# Shaping a minibinder for a MarR-family regulator

An arginine in a highly charged loop, with a methionine close by, marks this site on a MarR-family DNA-binding transcriptional regulator from Bradyrhizobium erythrophlei. All structures and binding outcomes here are computed, not measured.

Target: MTNLSPHQKTLMTAERQAVAQALFLALEPFVKESPTITLGNFMTFLRVASAEGKGVTEYADAAGVYKTVMTRHLLDLGDRDRHGEDGLGFIQQVRDRKDMRINRAWITHKGASFLDSAYKALSLLLRA

Starting 89-residue minibinder: SIEKLKEILKEIAENVKKGIPDKELNKEAKKLMQEIAEELDDDDYMIASKIVNFLDEEIEDEDGFMDEEDIKYLVSLIDKLIKILERLQ

Predicted structure:
Amino acid sequence: MTNLSPHQKTLMTAERQAVAQALFLALEPFVKESPTITLGNFMTFLRVASAEGKGVTEYADAAGVYKTVMTRHLLDLGDRDRHGEDGLGFIQQVRDRKDMRINRAWITHKGASFLDSAYKALSLLLRA
Amino acid sequence: SIEKLKEILKEIAENVKKGIPDKELNKEAKKLMQEIAEELDDDDYMIASKIVNFLDEEIEDEDGFMDEEDIKYLVSLIDKLIKILERLQ
């Protein structure tokens, strides 16, 4: 059995395959936790993880989305979805002690634990 | 003051149970919580922060009612804060 098709050559190098597998293993726990998680939700989680303690306006500006979109992302990632199910629990929003009008996002222990799983997957597959 | 905040929190709890939130009362509670925020340790402050989050979501969701689980949880947070405030006196 030769190649599958003489007109179809694979574009996958060993390096491209390794990246795909690393990303799959890093992201799979998040998808299993929330099969409907969107890439937008996940990117917002990573924004909070990369720079904690900002408000919704700051995260929305950085992401290039409307404040209402970012508000929804932060709620979905937190514990505020009460209509029969909790949110994902990856972040929590805590009011600024000096100005309670400002709500700031922080990573939870659960969010940190999921990042640890992603770190292991990336480290094991991309190490060389 | 602490006494006024306790009275307002009790009224908010009753209003939430009846499904008749009072936006002005919620705003006054938030103002008083801000005034005492520095007197709370980190764990106690988290309870106050969660209450403010609930009150802001209730206000902004004009057609939404808190379901029974949310009401129970908010009332439990309010009861905890009232006990914390009693310790501060």

Each variant is built on the baseline, the best design so far. Residues belong to the binder unless marked as the target's.

## 1. F54Y+D56G

Q: In helix 3, F54 rests against target R82, and D56 forms a salt bridge with target R95. Is F54Y+D56G likely to gain or lose affinity?

A: Likely to lose a great deal. No reliable binding arrangement emerges. Glycine may loosen the helix, though either replacement could be responsible.

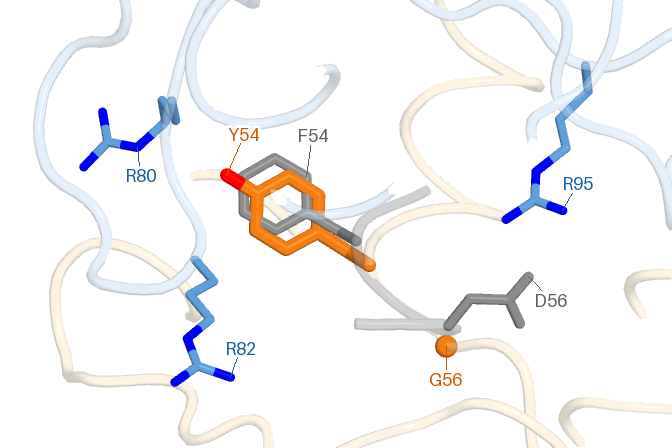
F54Y+D56G near target R80, R82 and R95, with old side chains gray, new ones orange and target residues blue. Dashes in these pictures mark polar contacts in a single prediction; a bond that most other predictions lack is treated as absent in the text.

## 2. Q34R+V52D+F54W

Q: Q34 in helix 2 hydrogen-bonds to the target backbone at R97 and M100, V52 touches target R95 and M100, and F54 meets target R82. Is Q34R+V52D+F54W likely to harm binding?

A: Yes, likely severely. The binder's placement becomes uncertain, perhaps partly because a charged aspartate suits the methionine's greasy surface poorly.

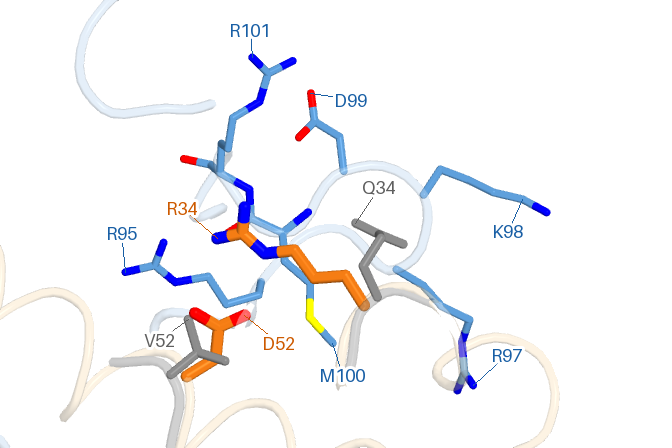
Q34R+V52D overlaid on the earlier pose, near target R95, R97 and M100.

## 3. D41I+N53D+E57K

Q: Loop residue D41 grazes target R97. In helix 3, N53 hydrogen-bonds to target Q93, R95 and N103, while E57 brushes target L75 and R80. How does D41I+N53D+E57K fare against the baseline?

A: It is predicted to fare far worse, with no convincing complex. Aspartate lacks asparagine's hydrogen-bond donor, and lysine may repel nearby arginines.

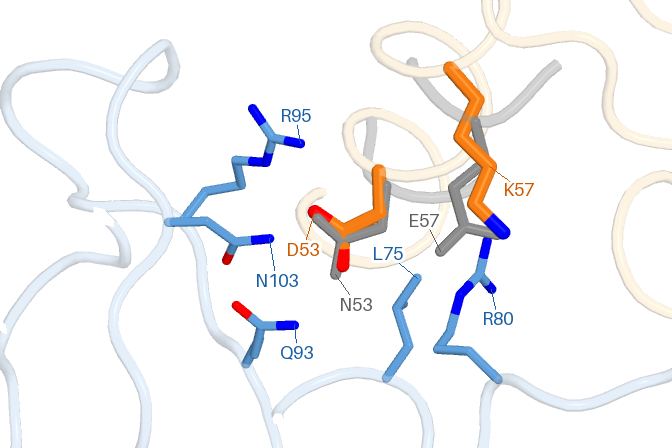
N53D+E57K overlaid on the earlier pose, near target R80, Q93, R95 and N103.

## 4. Y45F+V52Y+E57L

Q: Y45 in helix 3 lies against target R95, R97 and M100 and hydrogen-bonds to the target backbone. V52 touches target R95 and M100; E57 skims target L75 and R80. Should Y45F+V52Y+E57L gain or lose affinity?

A: It likely gains, and becomes the baseline. F45 gives up the hydrogen bonds but keeps its packing, Y52 retains valine's partners, and L57 grazes target L75. F54 leaves target R82. The larger ring at 52 may cover its partners better, but its contribution is not isolated.

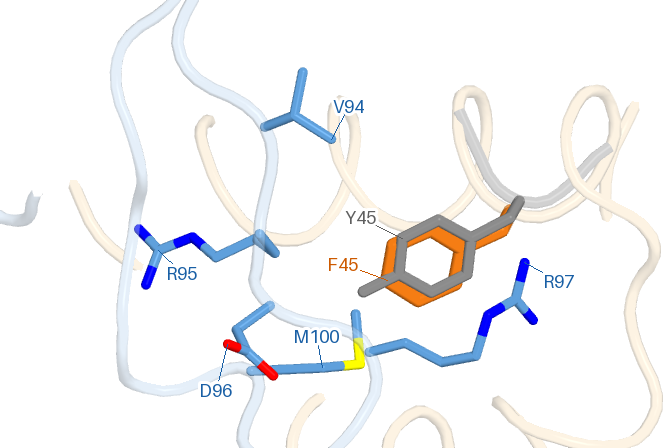
Y45F beside target R95, R97 and M100.

## 5. L40I+F45S+F54Y

Q: The backbone of loop residue L40 hydrogen-bonds to target R97, F45 nestles among target R95, R97 and M100, and F54 has no lasting partner. Is L40I+F45S+F54Y likely to be harmful?

A: Yes, likely very harmful. No dependable pose appears, plausibly because serine cannot fill the space the ring leaves.

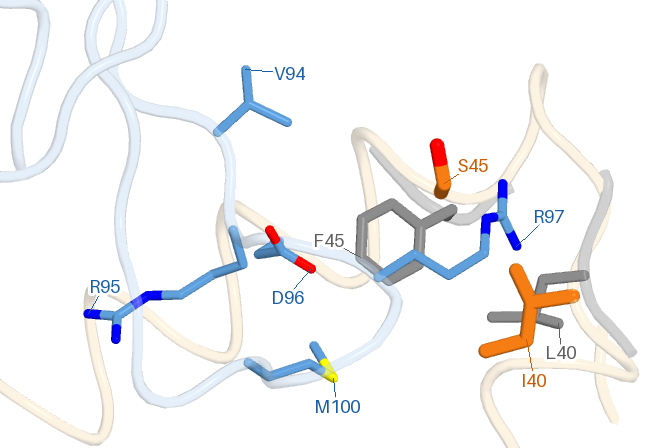
L40I+F45S overlaid on the earlier pose, near target R95, R97 and M100.

## 6. F45E+F54R+D70N

Q: F45 contacts target R95, R97 and M100, F54 lacks steady contact, and D70 in helix 4 brushes target R82. How does F45E+F54R+D70N compare with the baseline?

A: Far worse in the prediction, which finds no clear placement. Glutamate could pair with arginine, but charge may be a poor substitute for a broad, flat ring.

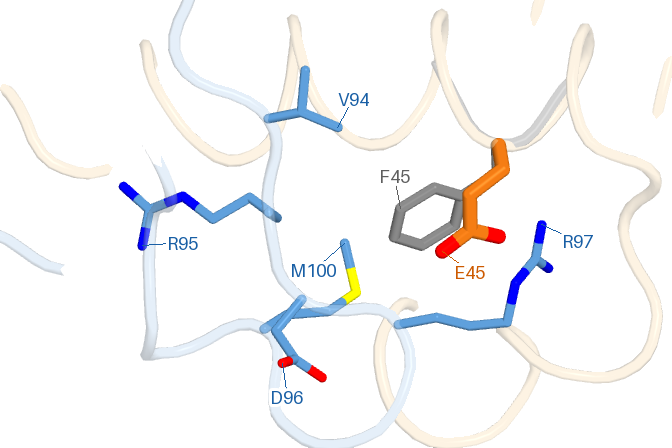
F45E overlaid on the earlier pose, near target R95, R97 and M100.

## 7. F45V+D67A+D70K

Q: F45 sits against target R95, R97 and M100, loop residue D67 has no regular partner, and D70 grazes target R82. Is affinity likely to rise or fall with F45V+D67A+D70K?

A: Likely to fall sharply. V45 touches target V94 and R97 only, A67 stays unengaged, and K70 skims target H83. Valine may be too small, and lysine unwelcome near arginine.

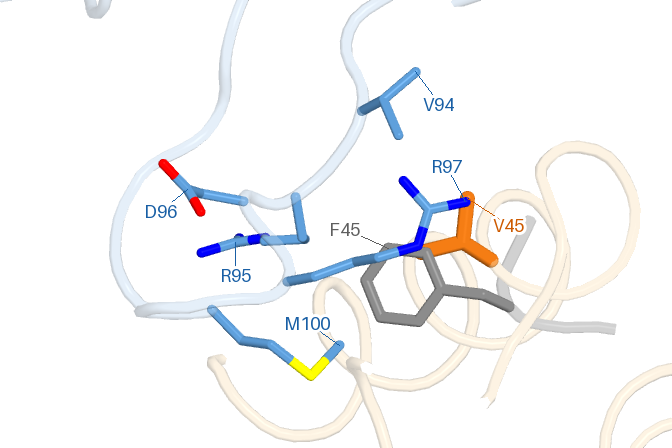
F45V beside target V94, R95, R97 and M100.

## 8. D41E+D42E

Q: D41 lightly touches target R97, while D42, at the start of helix 3, salt-bridges it. Is D41E+D42E likely to hurt binding?

A: Yes, likely badly, and no trustworthy complex forms. Both charges are preserved, so added length at one or both positions may be the difficulty.

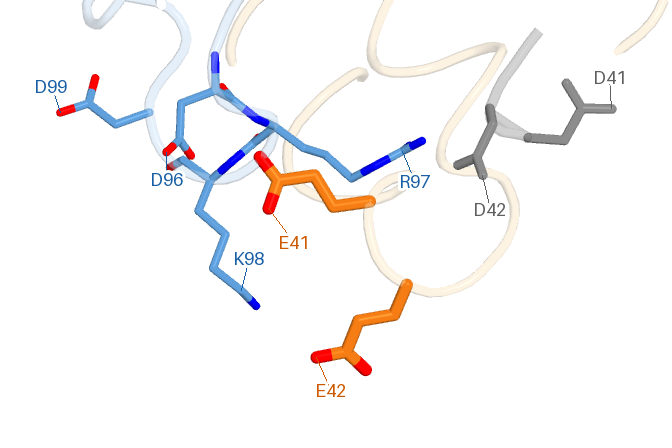
D41E+D42E overlaid on the earlier pose, near target D96, R97 and K98.

## 9. E35G+D42E+N53T

Q: E35 in helix 2 has no steady partner, D42 pairs with target R97, and N53 hydrogen-bonds to target Q93, R95 and N103. How does E35G+D42E+N53T fare?

A: It is predicted to fare better and becomes the baseline. The binder shifts: E42 keeps the salt bridge, T53 and S49 hydrogen-bond to target R95, and D56 releases that arginine. The F65 backbone bonds to target R72. The new seating may explain the gain. D42E is tolerated here, casting suspicion on D41E in variant 8.

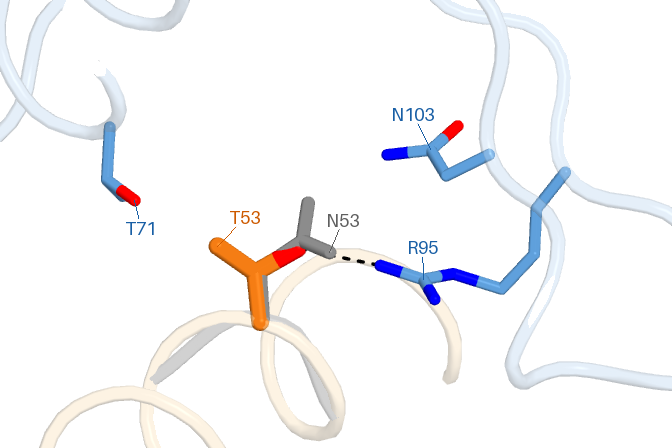
N53T near target T71, R95 and N103, with the old binder overlaid on the new pose.

## 10. E42R+E60F+Y73N

Q: E42 and loop residue E60 salt-bridge target R97 and K67, respectively. Y73 in helix 4 covers target R82, H83 and G84. Should E42R+E60F+Y73N gain or lose affinity?

A: A large loss is expected. The binder moves, R42 only grazes target R97, F60 brushes target L75, and N73 disengages. Losing two charge pairs and a ring probably adds up.

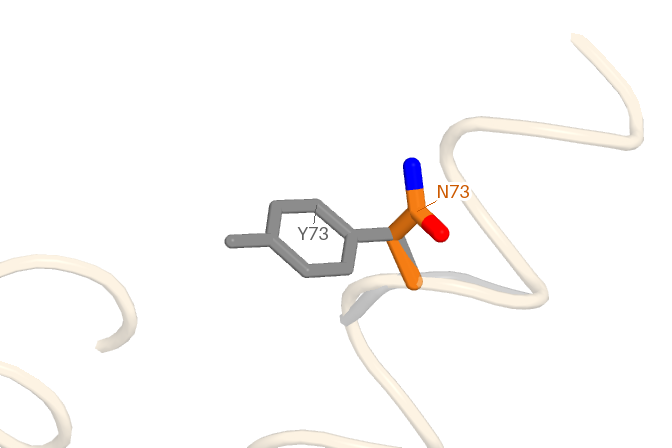
Y73N, with the old binder overlaid on the new pose and no target residue close enough to draw.

## 11. Q34L+D61Y

Q: Q34 hydrogen-bonds to the target backbone at R97 and M100, and loop residue D61 skims target T68. Is Q34L+D61Y likely to be harmful?

A: Yes, likely very harmful. L34 still touches target M100 and Y61 settles against target T68, but Y52 loses target R101. Leucine's side chain cannot hydrogen-bond, which may outweigh any added packing.

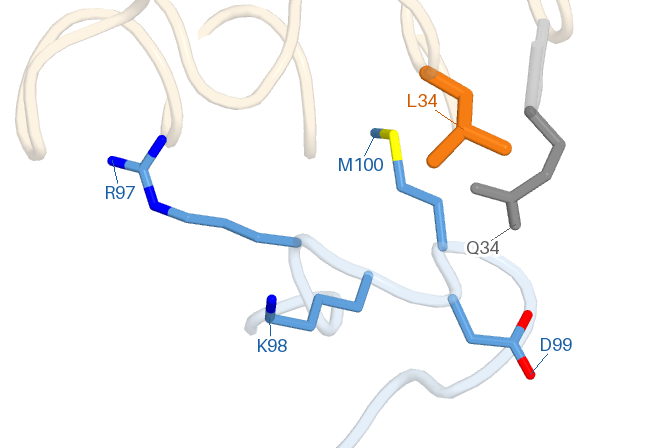
Q34L beside target R97, K98 and M100.

## 12. D41K+K50R+F65Y

Q: D41 brushes target R97, K50 in helix 3 salt-bridges target D79, and loop residue F65 leans on target T68 and R72. How does D41K+K50R+F65Y compare with the baseline?

A: It is predicted to fare far worse, leaving the binder's position unresolved. K41 may repel target R97, though the two conservative replacements could also matter.

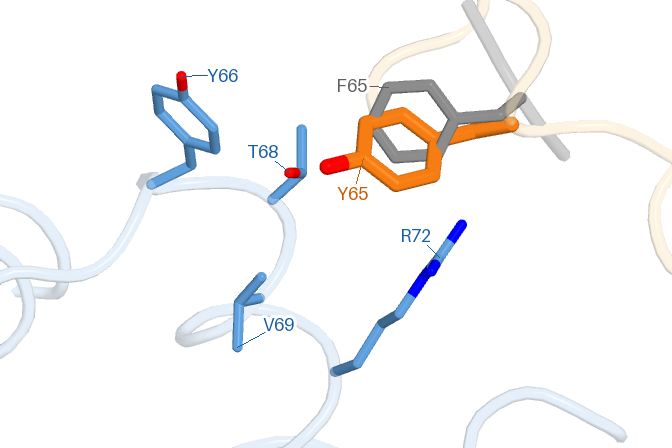
F65Y overlaid on the earlier pose, near target T68 and R72.

## 13. E38L+L57R+Y73F

Q: E38 in helix 2 touches target R97, L57 meets target T68, and Y73 covers target R82, H83 and G84. Is E38L+L57R+Y73F likely to gain or lose affinity?

A: Likely to lose heavily. In a shifted pose, L38 retains its contact, R57 grazes target L75, and F73 has no stable partner. The tyrosine hydroxyl may matter, or R57 may be repelled by this basic surface.

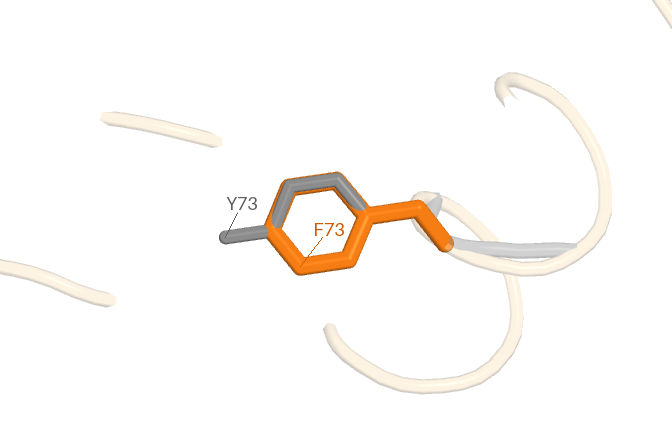
Y73F, with the old binder overlaid on the new pose and no target residue within drawing range.

## 14. I8V+E69G

Q: I8 in helix 1 makes no lasting target contact, and E69 in helix 4 rests on target H83. Is I8V+E69G likely to harm binding?

A: No, it likely helps, and becomes the baseline. V8 stays off the interface, while G69 only brushes target R82 and H83. These contacts do not explain the gain.

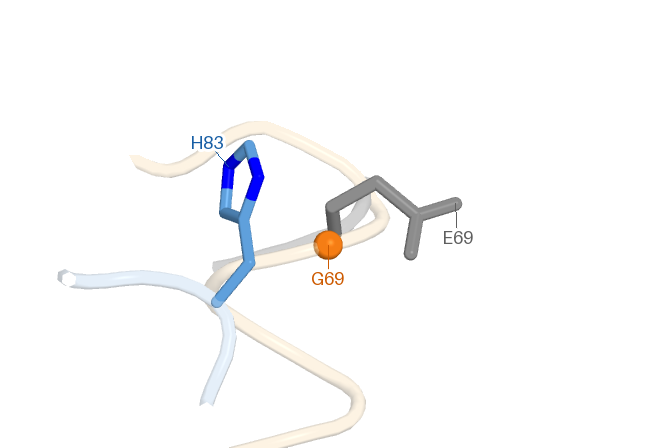
E69G beside target H83.

## 15. Q34N+D70E

Q: Q34 bonds to the target backbone at R97 and M100. D70 salt-bridges target R82 and hydrogen-bonds to target H83. How does Q34N+D70E fare?

A: Better in the prediction, so it becomes the baseline. N34 bonds to the target backbone at K98 and M100, and E70 bridges both target R72 and R82. F54, L57 and E60 add packing against target L75, R72 and K67, respectively. Glutamate's longer reach may help, although the replacements cannot be credited separately.

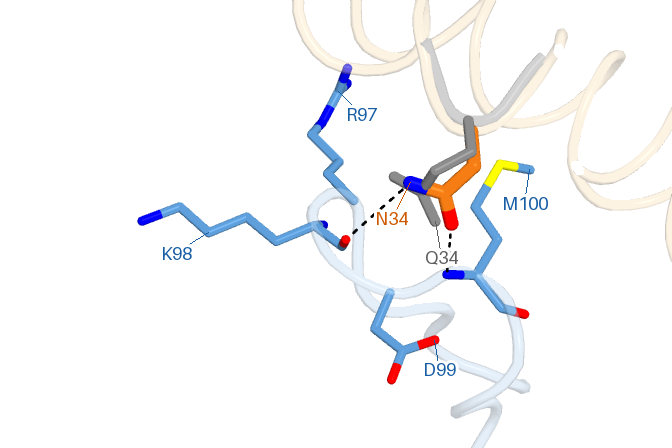
Q34N beside target R97, K98 and M100.

## 16. A37R+S49E+Y73T

Q: A37 in helix 2 tucks against target R97 and M100, S49 in helix 3 hydrogen-bonds to target R95, and Y73 covers target R82 through G84. Should affinity rise or fall with A37R+S49E+Y73T?

A: A steep fall is expected, with no credible bound arrangement. Long side chains at 37 and 49 may crowd the interface, while threonine offers less surface than tyrosine.

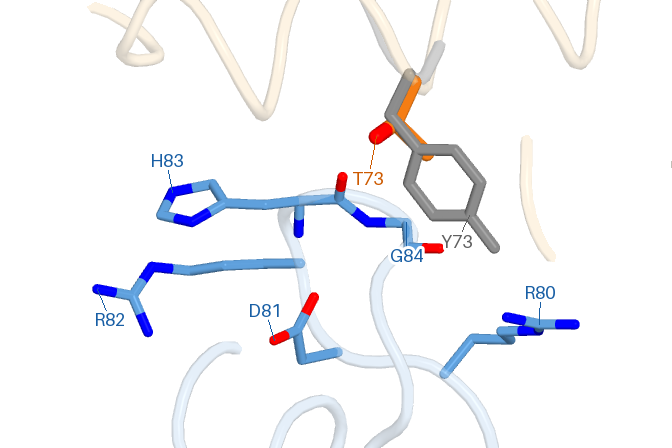
Y73T near target R82, H83 and G84.

## 17. M33V+F54D

Q: M33 in helix 2 grazes target M100, and F54 lies against target L75 and R82. Is M33V+F54D likely to be harmful?

A: Yes, likely very harmful. V33 presses on target M100 and D54 salt-bridges target R82, but position 54 loses target L75, and the D41 backbone releases target R97. The new charge pair may not repay the lost hydrophobic packing.

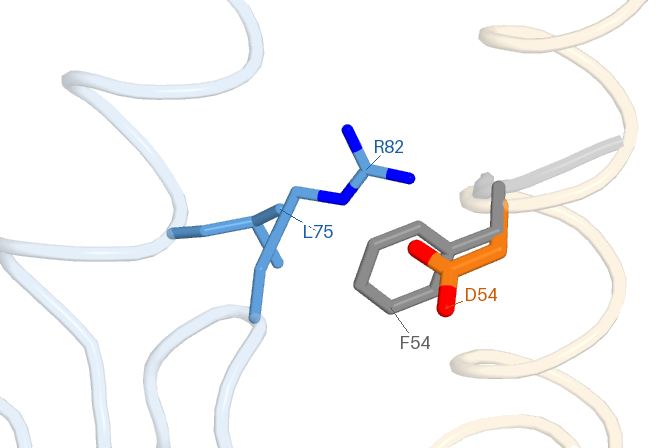
F54D beside target L75 and R82.

## What this target wants

Variant 15 is the best design overall, predicted to be far better than the start. It carries I8V+Q34N+E35G+D42E+Y45F+V52Y+N53T+E57L+E69G+D70E.

Final sequence: SIEKLKEVLKEIAENVKKGIPDKELNKEAKKLMNGIAEELDEDDFMIASKIYTFLDLEIEDEDGFMDEGEIKYLVSLIDKLIKILERLQ

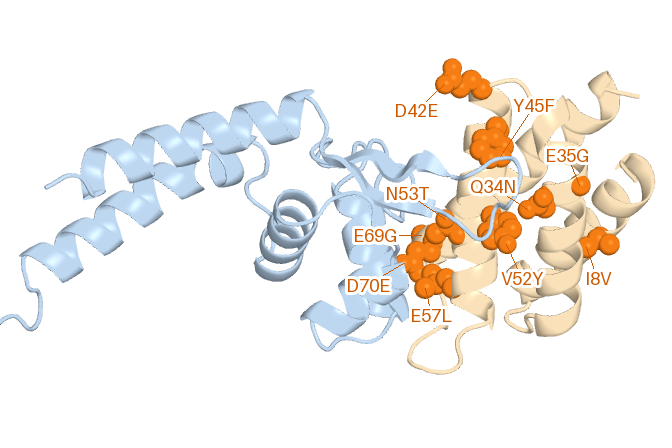
The final complex, with the target pale blue, the binder pale orange and side chains that differ from the start as orange spheres.

Because replacements come in groups, individual preferences remain inferences. Around target R95, R97 and M100, the predictions favor aromatic rings at binder positions 45 and 52, a hydrogen-bonding amide at 34, a small residue at 37, and short hydroxyl side chains at 49 and 53. The binder backbone at 37, 40 and 41 also holds target R97.

Across the rest of the site, they favor phenylalanine at 54, leucine at 57 and tyrosine at 73, alongside matched charges: E70 with target R72 and R82, E60 with target K67, and K50 with target D79.

They disfavor small or charged substitutes for the rings, a nonpolar side chain at 34, bulk at 37 and 49, and added positive charge facing the target's arginines.